# Fitting a helical minibinder to an alpha/beta fold hydrolase

This site on an alpha/beta fold hydrolase from Burkholderiaceae posed a problem of mixed chemistry. Small nonpolar patches of valine, alanine and proline lay among threonines, arginines and acidic residues. A binder had to cover those patches while leaving nearby polar groups either a partner or access to water.

Target sequence: MTHSSCPTGSATQENAAPTPLVLLGGTLCDHALWAPMLDADPGLRPVALPTPYADHKSAADATRALLHQLPARFAVLGFSLGGFVALELAAQAPERIAGLALVASNARADTPDNAPVRRAAFGAAREAGLARFVETTLWPQYVASHRRDDAALAATIGGMAVRVGLEAFADQVDIALTRVDSRPRLPAIRVPALIVSGDEDVLNPEDRQHELADGLPDAHWHVCARTGHFVPLEAPAQLGRVVREWLARIEGKRSA

Starting binder, 64 residues: SREKRVRKLFKEVVEHARKMKAKGYPEEDIRLMALLFFLSFFDNYGISEKEAEELADKVIEEIK

The two are predicted to dock like this:
């Protein structure tokens, strides 16, 4: 085992720092995705919040770039598209992954029949603008039925999309289209795993979560009631609690 | 079941389509929204292009 000779005594780090946490955002997301969870739990201190994976057209390429910027060993949580990147991280650099969390995601490859659909959706976004595209086309897929009139939630999600922009969105479409089938990879990911899903998520439904739970040897699966696709924004306190439990499993204090 | 899930999706899309109509969106834009919505579920529910076109037409009929 090689040691790190780099100083770790900077003003922003403690001597007995916990396992570094990396939070990977999803399509059309930025750091605002995580703010409600992090505000509700000041003890959660991620070291990186990567999105939007700009200039990378595959999960494999995004992963290679991230590995140059991330700590030697870390716990990684991926939301939606960020889950595809998290799975690729676990495949390319398994020795660097201390734990894996997948939120509203899946381990499947895309199908070839999705390419024209995703390109048509991108064309619609370009024509309407991202704010309007989210409001009209994506919104009914995104959140639980009881949240459909939640203007503040809509403003947060639409605001993230506008800030991410069309160029990054095009790259994210390519990441989705080119992702590999990660289901055969799951048995080799033996670190503590967390699966979180909303019971009203129409984009990543229950059968996708069963595939993750069945394939990952050391997984706990939590379902958030009355929650859609956007678990970090719809159920931030619940997400924070299960993330803390998962981090504790990684530290070896209590295993499930 | 697939049928139950598709019926639930259809109800959600109709509700959203009615909101778009109330905001003054033209019927053509509402149909495009419904079409893209159902096409995005090929992976999850096996909704073909032909079926998505039929569902989009039904959404438009429902909000008349």
């Amino acid at each position: 085992m090689t040691h790190s000779s780099c100083p770790t005594g900077s003003a922003t780090q403690e001597n007995a720092a916990p396992t570094p946490l990396v939070l990977l955002g999803g399509t059309l997301c930025d750091h605002a995705l995580w703010a409600p969870m992090l505000d509700a739990d000041p003890g959660l201190r991620p070291v990186a919040l990567p999105t939007p994976y700009a200039d990378h057209k595959s999960a494999a390429d995004a992963t290679r770039a991230l590995l140059h910027q991330l700590p030697a060993r870390f716990a990684v949580l991926g939301f939606s598209l960020g889950g595809f990147v998290a799975l690729e991280l676990a495949a390319q650099a398994p020795e660097r992954i201390a734990g894996l969390a997948l939120v509203a995601s899946n381990a499947r490859a895309d199908t070839p029949d999705n390419a024209p659909v995703r390109r048509a959706a991108f064309g619609a976004a370009r024509e309407a603008g991202l704010a309007r595209f989210v409001e009209t086309t994506l919104w009914p897929q995104y959140v639980a039925s009881h949240r459909r009139d939640d203007a503040a939630l809509a403003a947060t999600i639409g605001g993230m999309a506008v800030r991410v922009g069309l160029e990054a969105f095009a790259d994210q479409v390519d990441i989705a289209l080119t992702r590999v089938d990660s289901r055969p990879r799951l048995p080799a990911i033996r670190v503590p795993a967390l699966i979180v899903s909303g019971d009203e998520d129409v984009l990543n439904p229950e059968d996708r979560q069963h595939e993750l739970a069945d394939g990952l040897p050391d997984a706990h699966w939590h379902v958030c009631a009355r929650t859609g696709h956007f678990v970090p924004l719809e159920a931030p306190a619940q997400l924070g609690r299960v993330v803390r439990e998962w981090l504790a499993r990684i530290e070896g204090k209590r295993s499930a | 079941s697939r049928e139950k899930r598709v019926r639930k999706l259809f109800k959600e899309v109709v509700e959203h389509a009615r909101k778009m109509k109330a905001k003054g969106y033209p019927e053509e834009d509402i149909r495009l929204m419904a079409l893209l919505f159902f096409l995005s579920f090929f992976d999850n529910y096996g909704i073909s292009e032909k079926e998505a076109e039929e569902l989009a037409d039904k959404v438009i009929e429902e909000i008349k």

All structures and binding outcomes here were predicted, not measured. Each variant was made from, and compared with, the best design so far, called the parent. Edits always refer to binder residues.

## 1. H16->I + N44->K

H16, in the binder's first helix, hydrogen-bonded to the backbone of target T136 and rested against target W139 and P140. Binder loop residue N44 hydrogen-bonded to the target's V202 backbone and R208, and touched its P205. The variant was flagged for a large drop in predicted affinity.

It could not be placed reliably on the target. Lost hydrogen bonds were a plausible cause, though neither edit could be blamed separately.

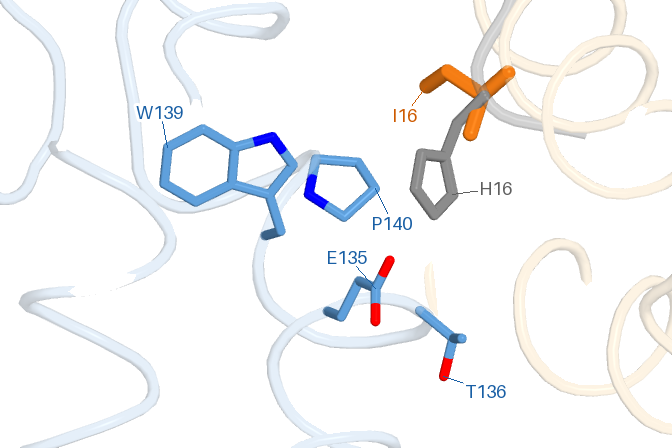
H16->I beside target E135, T136, W139 and P140, with the old side chain gray, the new one orange and target residues blue. Throughout, dashed lines are the polar contacts of just the one model drawn; some don't hold up in repeat predictions, and the text doesn't count them.

## 2. K19->N

K19, in the first helix, formed a salt bridge with target D149. Set against the parent, the variant's predicted affinity came out about even.

N19 found no steady partner, and the binder shifted. Among other changes, binder K23 lost its bridge to target E135 while binder D43 gained one to target R108. These exchanges may have offset each other. The edit was not kept.

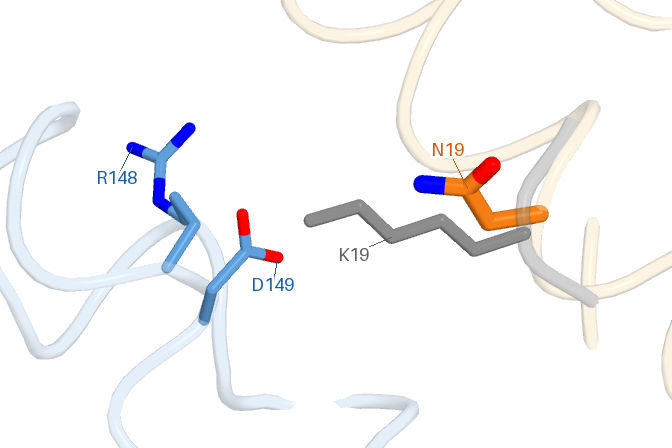
K19->N beside target R148 and D149.

## 3. M20->F

M20, in the first helix, lay against target T136. Placed in the parent, phenylalanine shifted predicted binding unfavorably.

No dependable bound arrangement emerged. The rigid ring may have fitted poorly where methionine could bend around the threonine.

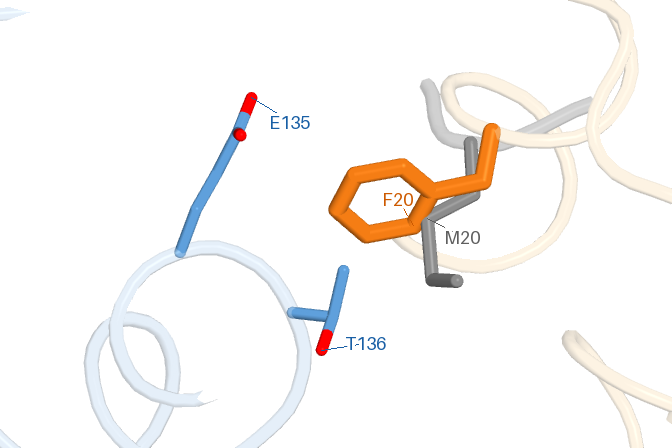
M20->F beside target E135 and T136.

## 4. D43->T + N44->V

D43, ending the second helix, touched and hydrogen-bonded to target T111 but sat near the like charge of target D110. N44 engaged target V202, P205 and R208. Under these edits, modelled binding was roughly preserved.

T43 took over hydrogen bonding to target R208, while V44 kept only the packing against target P205. Relief of charge repulsion may have balanced the lost polar contacts. The parent stayed unchanged.

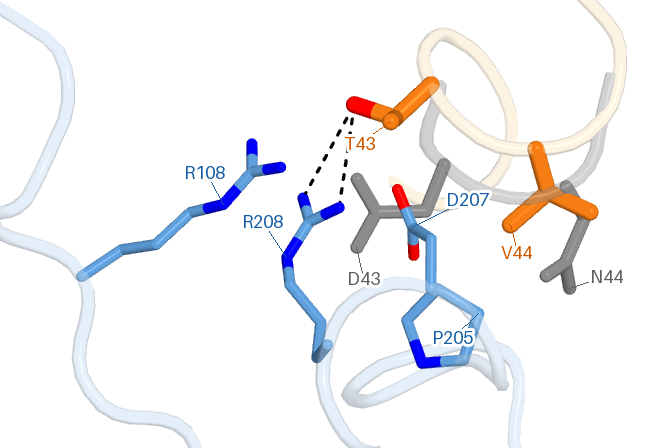
D43->T + N44->V near target R108, P205, D207 and R208, with the old binder overlaid on the new pose.

## 5. H16->A + N44->P

H16 and N44 each hydrogen-bonded to the target backbone, at T136 and V202 respectively. On evaluation, this variant was predicted to bind far more weakly than the parent.

Its position on the target was uncertain. Neither new side chain could supply those bonds, and proline may also have distorted the binder's loop.

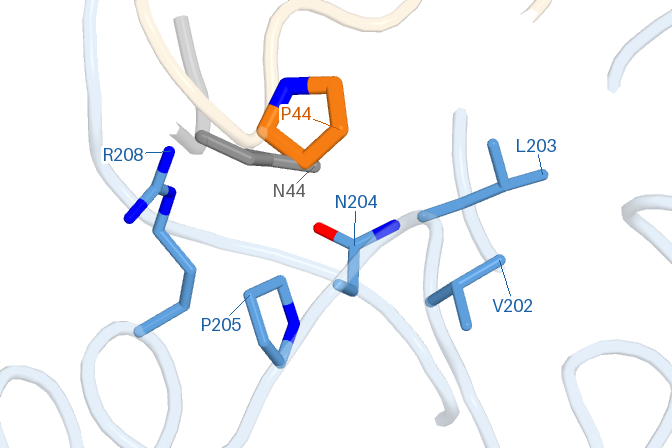
N44->P beside target V202, L203, N204, P205 and R208.

## 6. R5->W + N44->E

R5, early in the first helix, had no steady target partner, while N44 bonded to the backbone of target V202 and to target R208. Computationally, the variant bound less favorably than the parent.

No reliable pose showed why. Glutamate lacks asparagine's hydrogen-bond donor, but the bulky tryptophan could equally have been responsible.

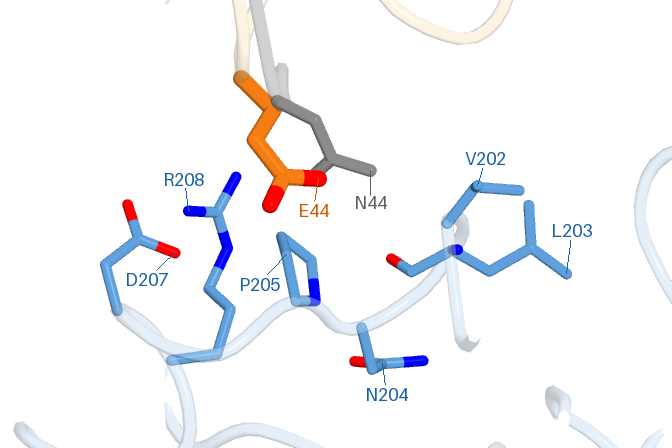
N44->E near target V202, P205, D207 and R208, with the variant overlaid on the parent's pose.

## 7. K23->H + F37->H

K23, in the first helix, paired with target E135, and F37, in the second, covered target P140 and Q141. The predicted affinity was flagged as lower.

The new contacts could not be assigned confidently. Histidine is usually uncharged and is more polar than phenylalanine, so it may have weakened the salt bridge, the packing or both.

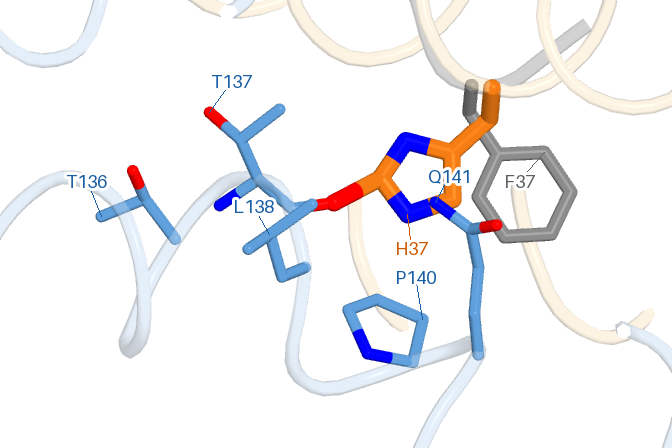
F37->H beside target T136, T137, L138, P140 and Q141.

## 8. F41->M

F41, in the second helix, pressed against V202 in a target loop. Against the parent, this variant's predicted affinity came out far ahead.

M41 touched the same valine, so the contacts alone did not explain the gain. A flexible, unbranched chain may have settled against the loop more easily than a ring. This variant became the parent.

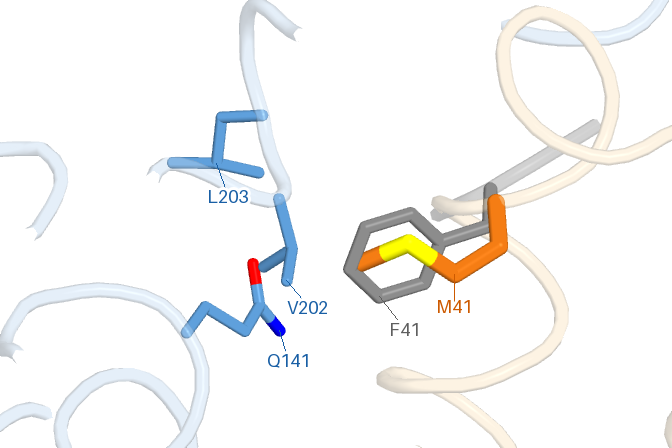
F41->M beside target Q141, V202 and L203.

## 9. H16->L + S40->N

H16 bonded to the backbone of target T136, while S40, in the second helix, only grazed target V117 and Q141. Introduced into the new parent, the edits moved predicted binding sharply downward.

No trustworthy pose resulted. Leucine offered bulk without histidine's hydrogen bond, and asparagine may have crowded a space suited to serine.

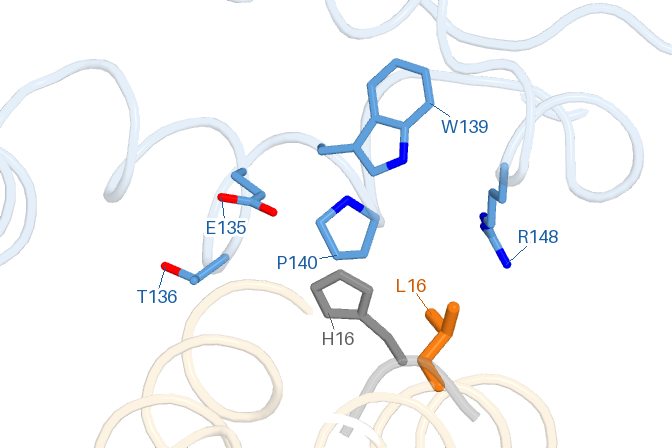
H16->L beside target E135, T136, W139, P140 and R148.

## 10. H16->L + Y45->W

H16 sat against target T136, W139 and P140, and binder loop residue Y45 brushed target D201, V202 and P205. Predicted binding under this pair was severely impaired.

Again the binder had no convincing placement. Every variant lacking H16 had fared much worse, which suggested that its hydrogen bond and shape mattered, although it was never edited alone.

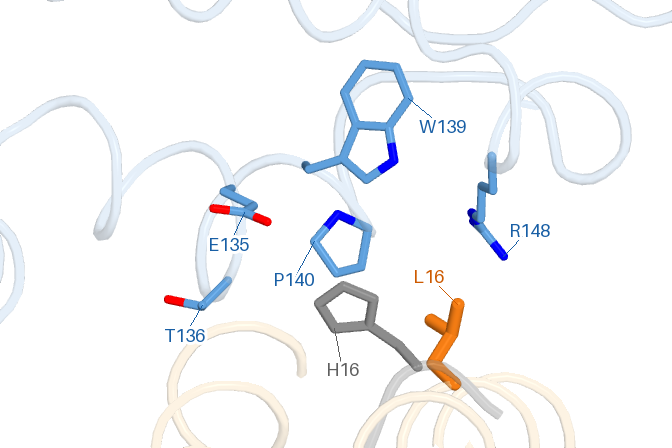
H16->L among target E135, T136, W139, P140 and R148.

## 11. Y25->D + M33->Y

Y25, in the loop between the binder's helices, leaned on target R132 and T136. M33, in the second helix, lightly touched target T136, T137 and P140. Once evaluated, this binder was expected to bind much more weakly than the parent.

Its contacts remained unresolved. The pair removed one ring from near target T136 and added another, whose hydroxyl may have been hard to accommodate.

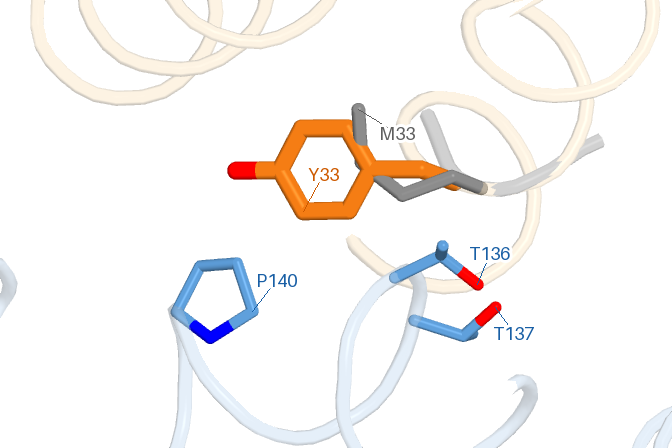
M33->Y beside target T136, T137 and P140.

## 12. E12->I + D29->E

E12, in the first helix, formed a salt bridge with target R148, as D29, in the second, did with target R132. In the computation, the variant bound more favorably than the parent.

I12 packed against target P140 and R148, and E29 kept the bridge to target R132. Isoleucine may have suited the proline ring and arginine's hydrocarbon stem, while the longer acid may have reached its partner more comfortably. Their contributions were not separated, and both edits were carried forward.

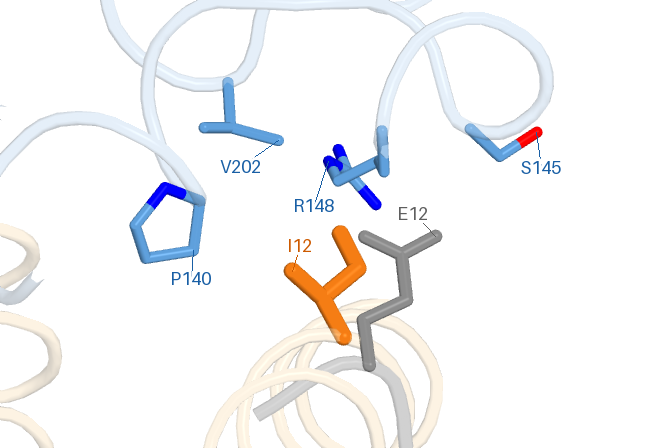
E12->I beside target P140, S145, R148 and V202.

## 13. K19->R + Y25->Q

K19 paired with target D149. Y25 lay against target R132 and T136 and, in this parent, hydrogen-bonded to target E135. The prediction flagged a fall in affinity.

R19 only skimmed target R148 and D149, and Q25 made similarly faint contact with target R132 and T136. Binder M20, K23 and L36 also lost contacts, although M33 gained one. The cost may have come from this wider loosening more than from any single lost bond.

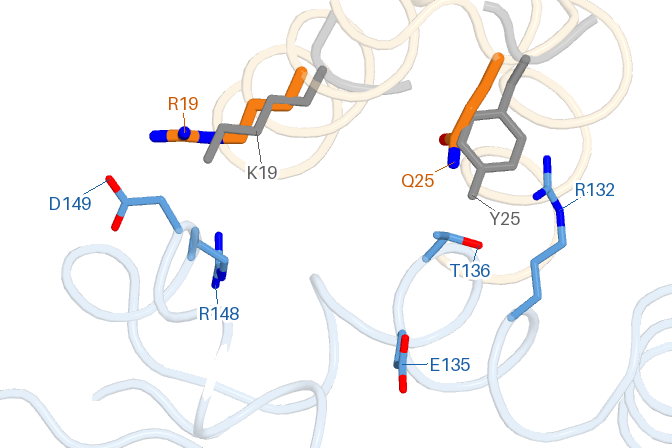
K19->R + Y25->Q beside target R132, E135, T136, R148 and D149.

## 14. M41->K

M41 rested on target V202. The lysine variant's computed affinity came out about level with the parent's.

K41 kept that packing and hydrogen-bonded to target Q141, while binder D43 traded its hydrogen bond to target T111 for bridges to target R108 and R208. Lysine is also long and unbranched, which supported the idea that shape mattered here. The parent retained methionine.

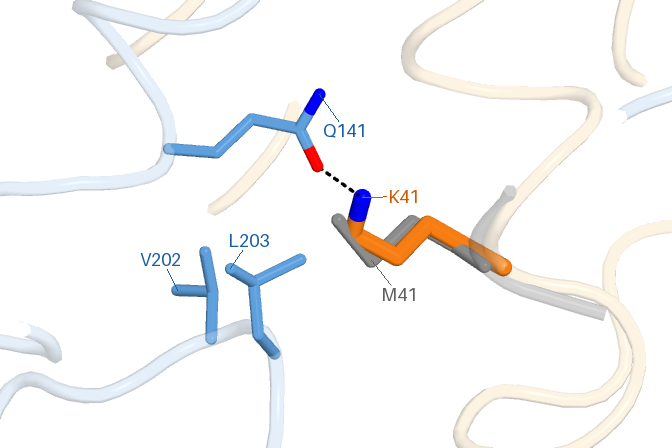
M41->K beside target Q141, V202 and L203.

## 15. M33->F + F42->R

M33 made glancing contact with target T136, T137 and P140, and F42, in the second helix, lay against target D113. Placed in the parent, these edits left predicted binding about where it was.

F33 packed against target T137 and P140, and R42 formed a salt bridge with target D113, while binder H16 lost contact with target W139. Seemingly complementary contacts thus brought no clear gain, and neither edit was kept.

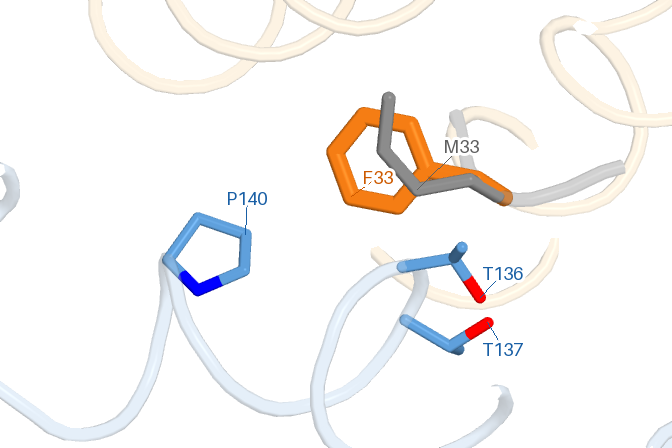
M33->F beside target T136, T137 and P140.

## 16. F42->M + N44->T

F42 touched target D113. In this parent, N44 hydrogen-bonded to the target's V202 and L203 backbone and its R208, and lay against its P205. Modelled binding under these edits was improved.

M42 only grazed target D113 and V117, and T44 kept just the contact with target P205. Elsewhere, binder M41 added packing against target Q141 and L203, binder R5 paired with target D207, and binder D43 escaped the repulsion of target D110 but lost its hydrogen bond to target T111. Together the edits may have let this end of the binder seat better. Both were carried forward.

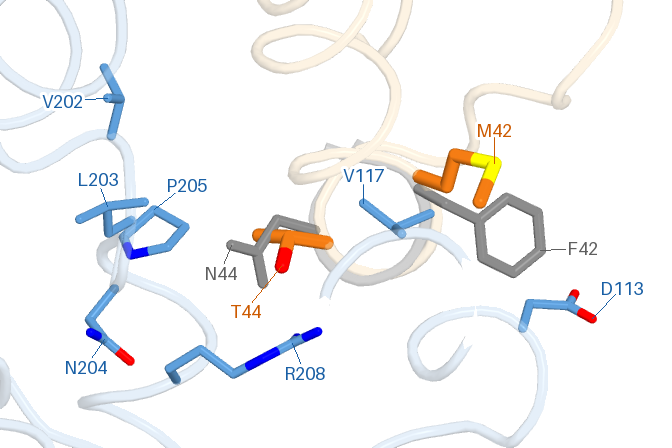
F42->M + N44->T near target D113, V117, V202, L203, P205 and R208.

## 17. Y25->D

Y25 rested against target R132 and T136 and hydrogen-bonded to target E135. When evaluated, the variant was predicted to bind about as strongly as the parent.

D25 formed a salt bridge with target R132, perhaps compensating for the lost ring contacts. This pointed to M33->Y, or the combination, as the trouble in variant 11, though the parents differed. The edit was not kept.

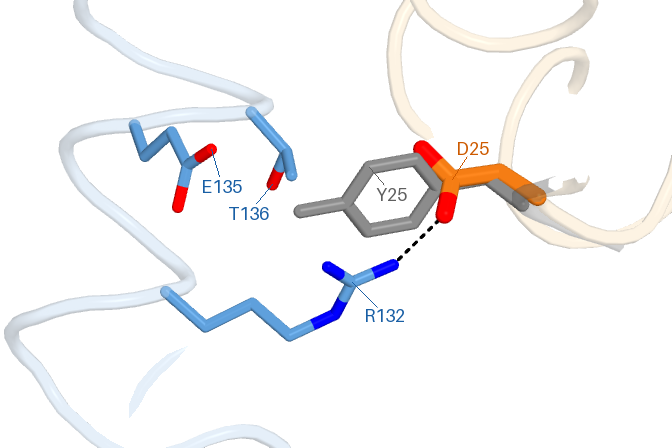
Y25->D beside target R132, E135 and T136.

## What the predictions favored

The best design was variant 16, which carried E12->I + D29->E + F41->M + F42->M + N44->T. It had a confidently modelled interface and was predicted to bind far better than the start.

Final sequence: SREKRVRKLFKIVVEHARKMKAKGYPEEEIRLMALLFFLSMMDTYGISEKEAEELADKVIEEIK

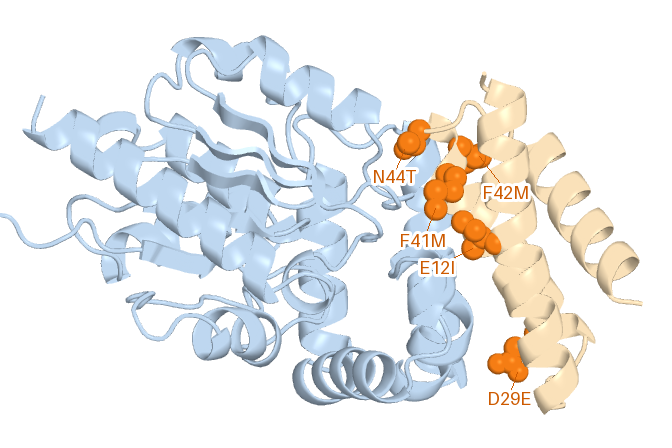
The final complex, with the target pale blue, the binder pale orange and side chains that differ from the start as orange spheres.

Around target T136 and P140, the predictions favored keeping binder H16, which combined packing with a backbone hydrogen bond, among the nonpolar I12, M20 and F37. Binder L36 and L39 covered the target's small A120, A121 and V117 side chains. At target V202, flanked by binder L9 and Y45, they favored a flexible, unbranched chain at position 41, the only gain traced to a single edit. Methionine at 42 and threonine at 44 were favored as a pair, as were isoleucine at 12 and glutamate at 29.

Binder R5, K19, K23, E29 and D43 met opposite charges at target D207, D149, E135, R132 and R208 respectively, although individual salt bridges could come or go with little predicted effect. The predictions argued against phenylalanine at 20 or 41 and, from paired edits, against replacing H16. More tentatively, they disfavored tyrosine at 33 and histidines at 23 and 37 together.